User: The target is a bacterial calcium/calmodulin-dependent protein kinase II association-domain domain-containing protein.

Target sequence: MRLQAACSIGAILLLTSCQAASFDPEDPEIIAAIDSVMQSVMAGAAAADVDQVLAAAEGEGELTFITGEVMLTGLETIRARFEDSYAPIQSQQQEVLEKRVRILSPEVAIVMAVAEGTYTDKAGWTSDPVGIGTTLVFVRENGQWRIRHAHQSIVR

Starting binder: NSSSKNGNAASYSLQEQAELLSEEEKDEIFEELMKKVPPEYHDFYREDWEEAKKNGIDFMDIIRMLAKMPDEHIAIFLKLLHARGDKKLKELAQ

Advisor: All structures and binding changes here are computed, not measured.

User: The first variant carries N1A, I74A and A75S. In the binder, Asn1 has no lasting contact, Ile74 rests against target Lys122, and Ala75 grazes Lys122 and Ala123. Before I order it, is it predicted to hurt binding?

Advisor: Yes, predicted binding suffers. Ser75 hydrogen-bonds to the Lys122 backbone and binder Met60 settles against target Asp84, but Ala74 hardly reaches Lys122. Losing isoleucine's cover over the lysine's hydrocarbon stem may outweigh those gains.

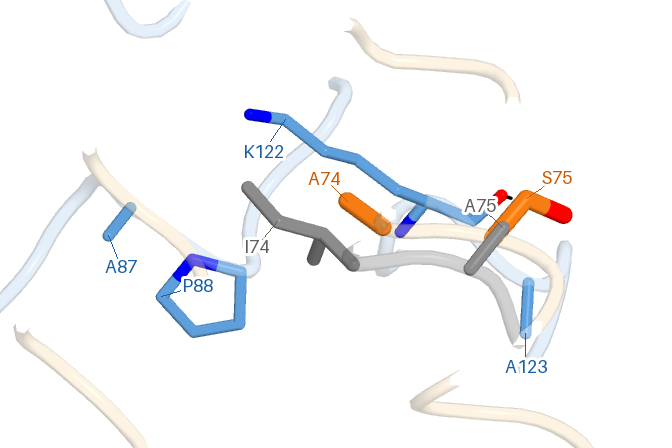
I74A and A75S near target Lys122 and Ala123, with old side chains gray, new ones orange and target residues blue. Each close-up shows one of several predicted models, with close polar atoms joined by dashes; some don't hold up in repeat predictions, and the text doesn't count them.

User: Next are M60F and K79P, where Met60 brushes target Arg81 and Lys79 brushes Ala123. Claim: this is a better predicted binder than the running best. Agree?

Advisor: Disagree; it fares far worse, with no reliable placement on the target. Proline probably disrupts the binder's fifth helix, which carries several contacts, though phenylalanine's bulk could contribute.

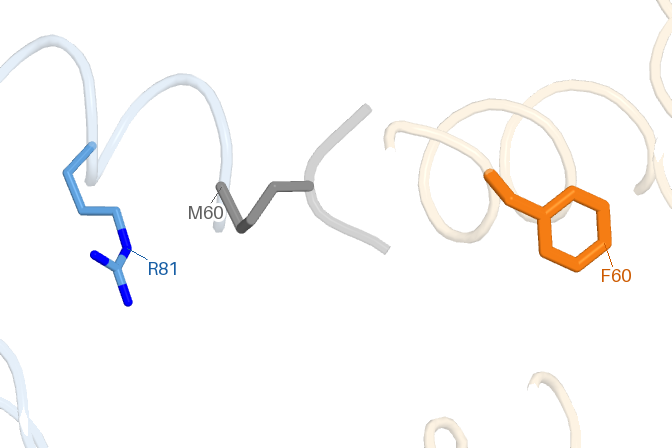
M60F by target Arg81, overlaid on the earlier pose.

User: Take E16D and H82Y. Glu16 lightly touches target Arg156, while His82 hydrogen-bonds to Asp121 and lies against Trp125. True or false: modelled binding falls below the running best.

Advisor: True, it is predicted to bind less well. Tyr82 keeps both partners, while the shorter Asp16 loses Arg156. Reduced reach or a poorer fit of the larger ring could be responsible.

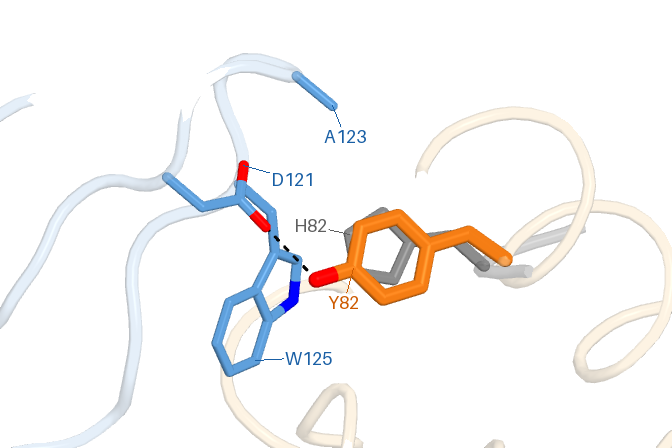
H82Y with target Asp121, Ala123 and Trp125.

User: Loop residue Ser11 makes a backbone hydrogen bond to target Asp128, and Ile74 leans on Lys122. How do S11H and I74M alter predicted recognition?

Advisor: It worsens greatly. His11 still hydrogen-bonds to Asp128, but Met74 leaves Lys122 for Ala87 and Pro88. A flexible, unbranched chain may support that lysine poorly, although the changes cannot be separated.

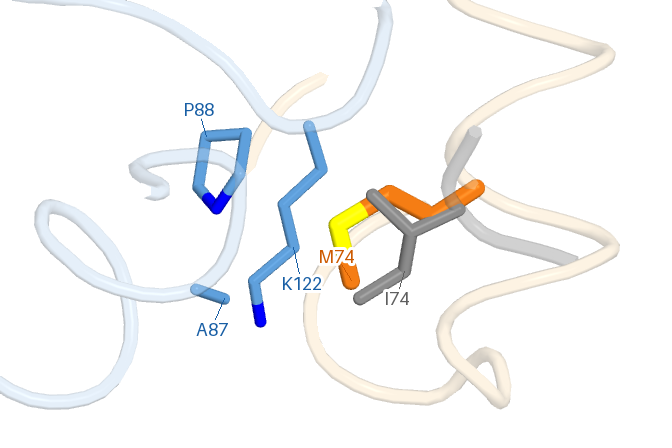
I74M with target Ala87, Pro88 and Lys122.

User: Ala10 skims target Asp128, Leu66 skims Ala87 and Pro88, and Lys79 skims Ala123. True or false: A10N, L66N and K79A would boost predicted affinity.

Advisor: False; it drops steeply, and the binding position becomes uncertain. Those light contacts explain little. Replacing a helical leucine with polar asparagine might destabilise the binder itself.

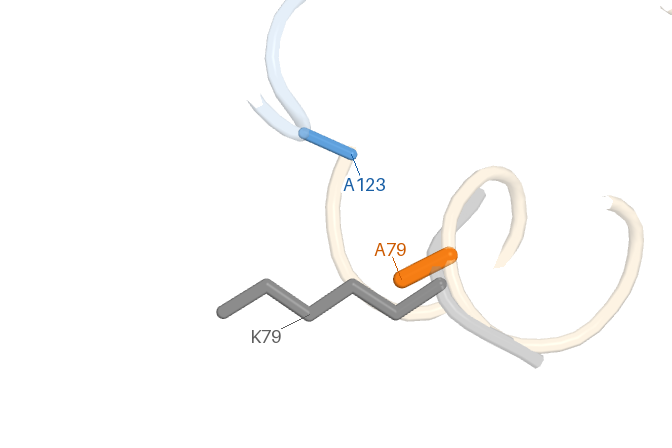
K79A by target Ala123, overlaid on the earlier pose.

User: What about E16P, A67N and K79Q? The old residues make glancing contacts: Glu16 with target Arg156, Ala67 with Glu83, Asp84 and Ala87, and Lys79 with Ala123. Should I expect harm to binding?

Advisor: Yes, predicted binding suffers badly, and no dependable pose emerges. Proline may disturb the first helix, and asparagine may crowd a spot suited to alanine.

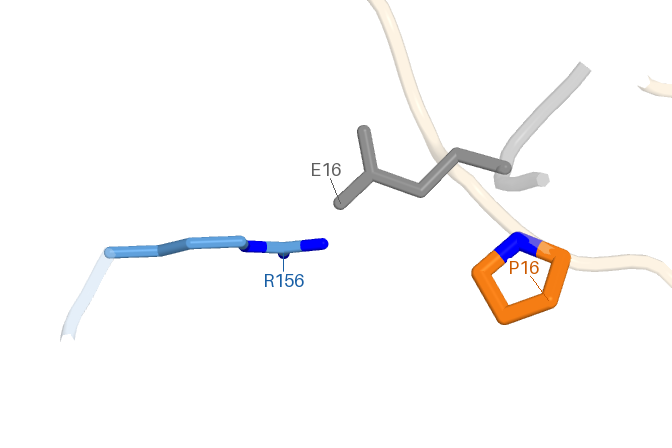
E16P by target Arg156, overlaid on the earlier pose.

User: Ser2 has no stable target contact, and Ile74 sits against target Lys122. Claim: S2D with I74L beats the running best in predicted binding.

Advisor: Disagree; it is far worse. Asp2 stays free, and Leu74 touches both Lys122 and Pro88, so the contacts don't explain the loss. Isoleucine's particular shape may matter, but the added charge is not excluded.

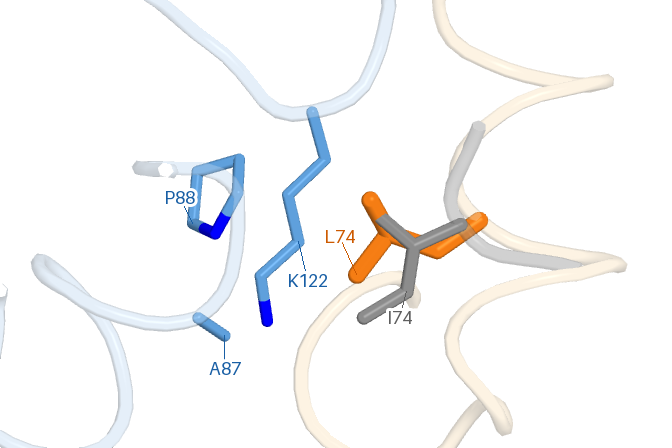
I74L with target Ala87, Pro88 and Lys122.

User: Now K5L, E16P and D71S. Lys5 grazes target Asp128, Glu16 grazes Arg156, and Asp71 forms a salt bridge with Lys122. True or false: predicted binding weakens.

Advisor: True, it does. The binder shifts, and Leu5 and Pro16 hold no contacts. Ser71 hydrogen-bonds to Lys122, while binder Tyr12 meets target Arg156 and binder Ser13 makes a backbone hydrogen bond to target Tyr119. These gains may not repay the lost charge pairing.

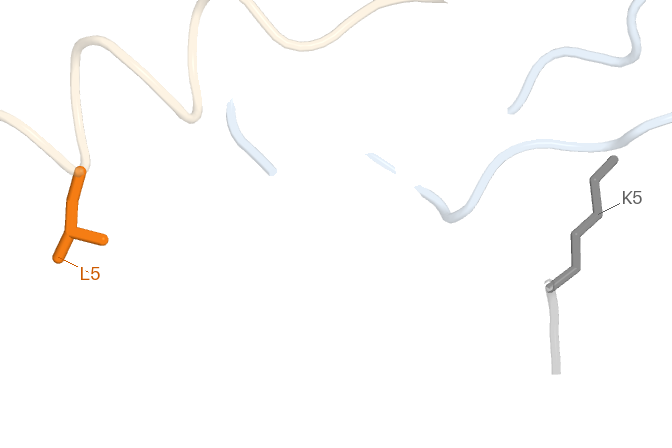
K5L, with the old binder overlaid on the new pose.

User: Asn1 is free of the target, Lys5 brushes Asp128, and Ala75 brushes Lys122 and Ala123. How do N1M, K5F and A75T affect modelled recognition?

Advisor: It is about unchanged, although the pose moves. Met1 and Phe5 find no steady partner, and Thr75 hydrogen-bonds to the Lys122 backbone. A hydroxyl here seems tolerated, pointing to I74A as the likelier problem in the first variant. The starting design remains the running best.

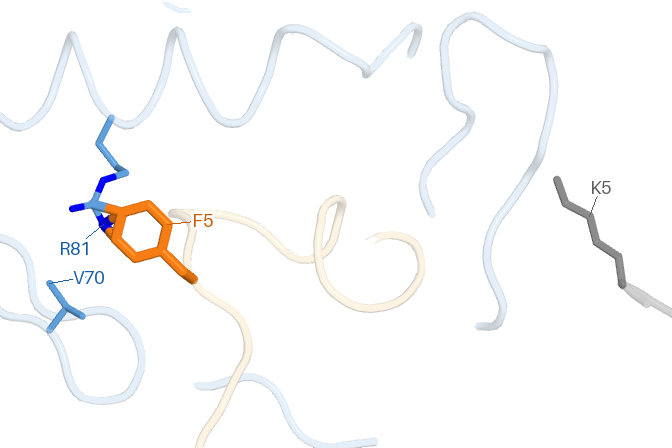
K5F with target Val70 and Arg81, the old binder overlaid on the new pose.

User: Binder Lys36, in the second helix, and Arg84 and Gly85, in the fifth, have no lasting target contacts. True or false: K36E, R84K and G85V would raise predicted affinity.

Advisor: True, it goes up, and all three carry forward in the new running best. None of them engages the target, but binder Leu14 now nestles against target Tyr119 and Trp125. The effect is presumably indirect, perhaps from a firmer or repositioned helix, and no single change can be credited.

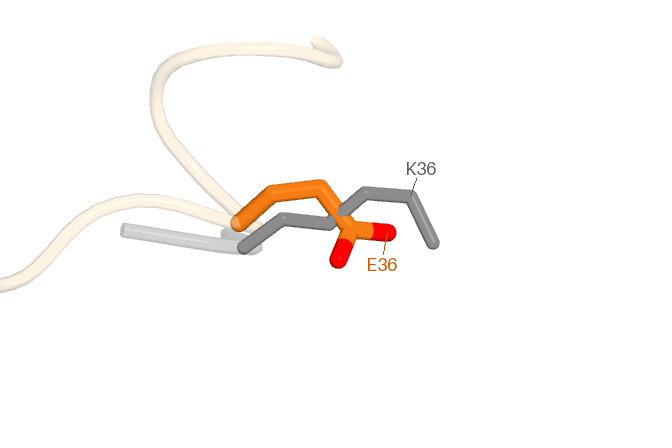
Close-up of K36E, with no target residue near enough to draw.

User: In that design, Ile63 lies against target Asp84, Arg64 forms a salt bridge with it, and Lys79 rests on Ala123. Before I order I63H, R64K and K79W, are they predicted to hurt?

Advisor: Yes, severely. His63 hydrogen-bonds to the Asp84 backbone and touches target Ser85 and Pro88, but Lys64 loses the salt bridge and Trp79 only skims Ala123. Binder Leu14 also leaves Tyr119 and Trp125. One new hydrogen bond apparently cannot cover those losses.

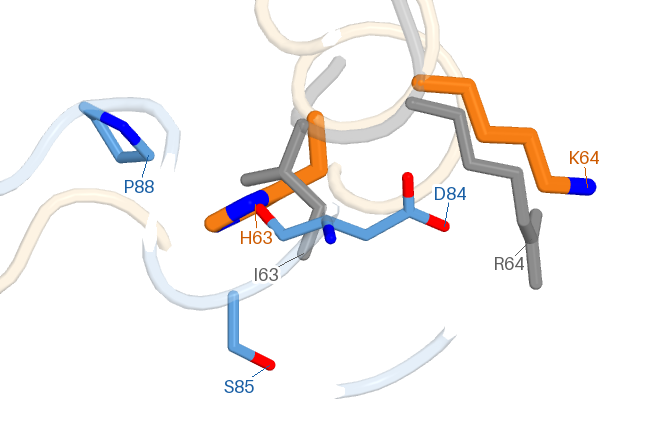
I63H and R64K with target Asp84, Ser85 and Pro88.

User: Binder Asp48 and Ala93 make no steady contact, while Met60 leans on target Arg81. Claim: D48E, M60E and A93S improve predicted binding.

Advisor: Agree, and this becomes the running best. Glu48 and Ser93 remain out of contact, and Glu60 only brushes Arg81. Opposite charges might attract there, but no salt bridge appears, so the contacts leave the gain unexplained.

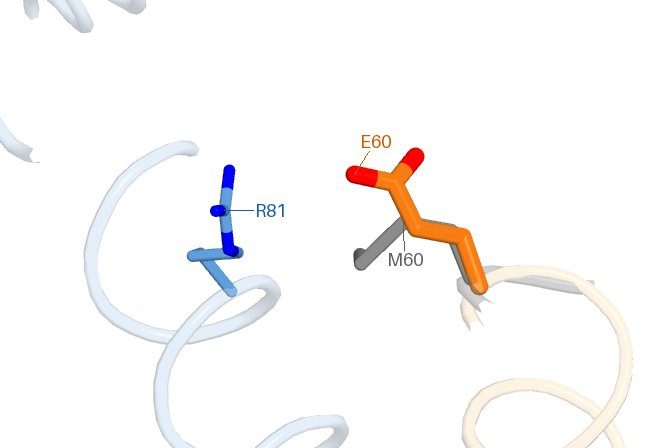
M60E with target Arg81.

User: Glu16 now forms a salt bridge with target Arg156. Ala67 grazes Glu83, Asp84 and Ala87, and Leu78 fits against Pro88, Asp121 and Lys122. True or false: E16H, A67E and L78Y lower predicted binding.

Advisor: True, by a wide margin, and the complex has no trustworthy pose. Histidine gives up the negative charge, glutamate would face two target acids, and tyrosine may overfill leucine's site. Any could contribute.

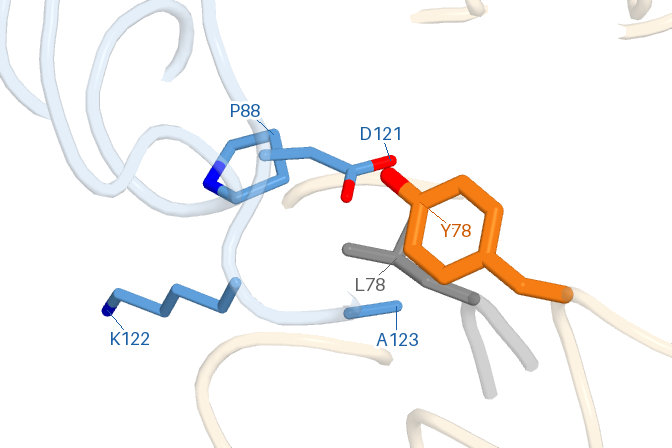
L78Y with target Pro88, Asp121, Lys122 and Ala123.

User: Loop residue Ala9 just reaches target Trp125, and Glu60 just reaches Arg81. What do A9L and E60M do to predicted recognition?

Advisor: It improves, giving a new running best. Leu9 lies against Trp125, and binder Ala10 gains a backbone-to-backbone hydrogen bond with target Asp128. The restored Met60 only grazes Arg81. Leucine against the aromatic ring plausibly anchors the loop, though it is not tested alone, and glutamate at 60 is evidently dispensable.

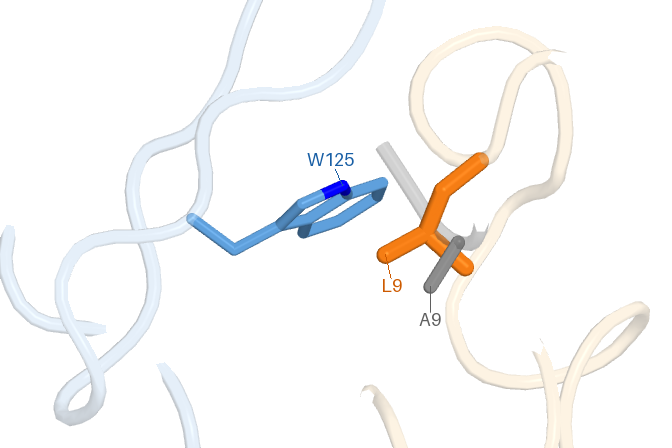
A9L with target Trp125.

User: Glu16 pairs with target Arg156, Arg64 now only brushes Asp84, and Leu78 contacts Pro88, Asp121 and Lys122. True or false: E16R, R64A and L78R would boost computed affinity.

Advisor: False; it falls sharply, with no convincing binding position. Arg16 would face another arginine, and Arg78 would put a long, charged chain into a snug site beside Lys122. Repulsion and crowding are both plausible.

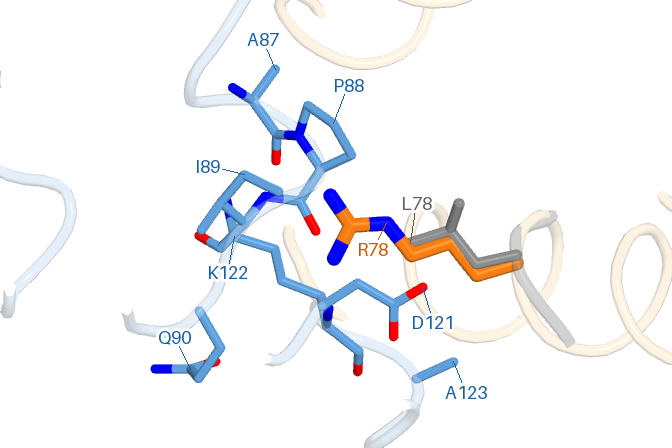
L78R near target Pro88, Asp121 and Lys122, overlaid on the earlier pose.

User: Consider S11E, I63L and L78Q. Ser11 skims target Asp128 and Arg156, Ile63 rests on Asp84, and Leu78 touches Pro88, Asp121 and Lys122. Would you expect them to harm binding?

Advisor: Yes, predicted binding is far worse. Gln78 hydrogen-bonds to the backbones of Pro88, Lys122 and Ala123, Leu63 adds Pro88, and binder Ala75 meets Lys122. However, Glu11 brings a negative charge close to Asp128, and binder Leu14 loses Tyr119 and Trp125. Repulsion and lost nonpolar contact probably outweigh the new bonds.

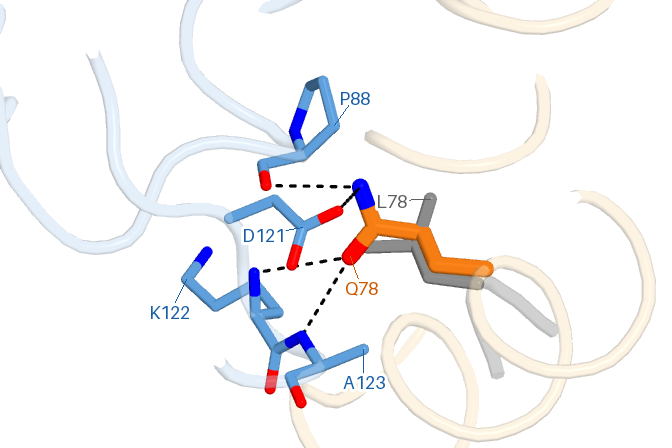
L78Q with target Pro88, Asp121, Lys122 and Ala123.

User: Ala67 grazes target Glu83, Asp84 and Ala87, Ile74 supports Lys122, and His82 hydrogen-bonds to Asp121 beside Trp125. Claim: A67H, I74Q and H82V make a better predicted binder.

Advisor: Disagree; it is much worse, and its placement is unreliable. Histidine may crowd position 67, glutamine removes a nonpolar contact, and valine's side chain cannot hydrogen-bond to Asp121.

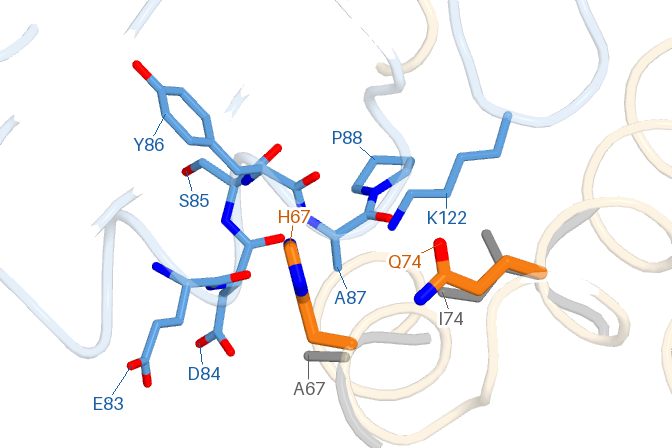
A67H and I74Q near target Asp84, Ala87 and Lys122, overlaid on the earlier pose.

User: Which design is best overall?

Advisor: The one from the A9L and E60M variant. It differs from the start by A9L, K36E, D48E, R84K, G85V and A93S, and is predicted to bind far better, with a confidently modelled interface.

Its sequence is: NSSSKNGNLASYSLQEQAELLSEEEKDEIFEELMKEVPPEYHDFYREEWEEAKKNGIDFMDIIRMLAKMPDEHIAIFLKLLHAKVDKKLKELSQ

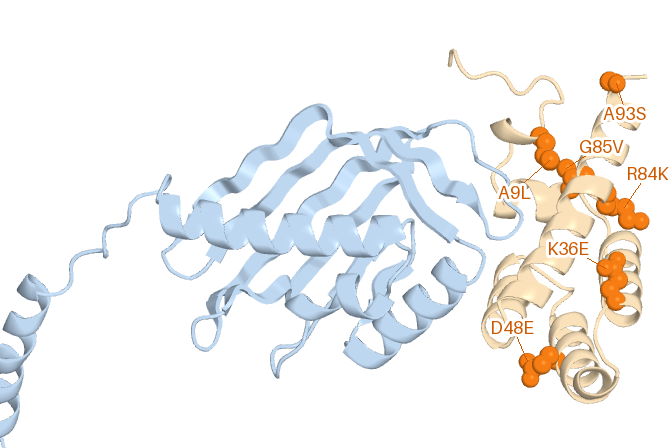
The final complex, with the target pale blue, the binder pale orange and side chains that differ from the start as orange spheres.

User: What does this target want from a binder?

Advisor: The predictions favor nonpolar contact with target Pro88, Tyr119, Trp125 and the stem of Lys122. Binder Leu9 and Leu14 cover Trp125, with Leu14 also reaching Pro88 and Tyr119. Leu78 fits among Pro88, Asp121 and Lys122, Ile74 supports Lys122, and Ile63 rests on Asp84. Every variant replacing Ile74 or Leu78 fares worse, even with leucine at 74, though each includes other changes.

Around these, they favor acids at binder positions 16 and 71, pairing with target Arg156 and Lys122, and histidine at 82, bonding to Asp121 beside Trp125. Lys79 rests on target Ala123, and backbone hydrogen bonds tie binder Ala10 to Asp128 and Leu14 to Tyr119.

They suggest avoiding proline in the contact helices, anything larger than alanine at 67, a negative charge at 11 or a positive one at 16, and trading nonpolar fit for extra hydrogen bonds. Positions away from the interface also deserve attention, since most retained changes make no steady contact with the target.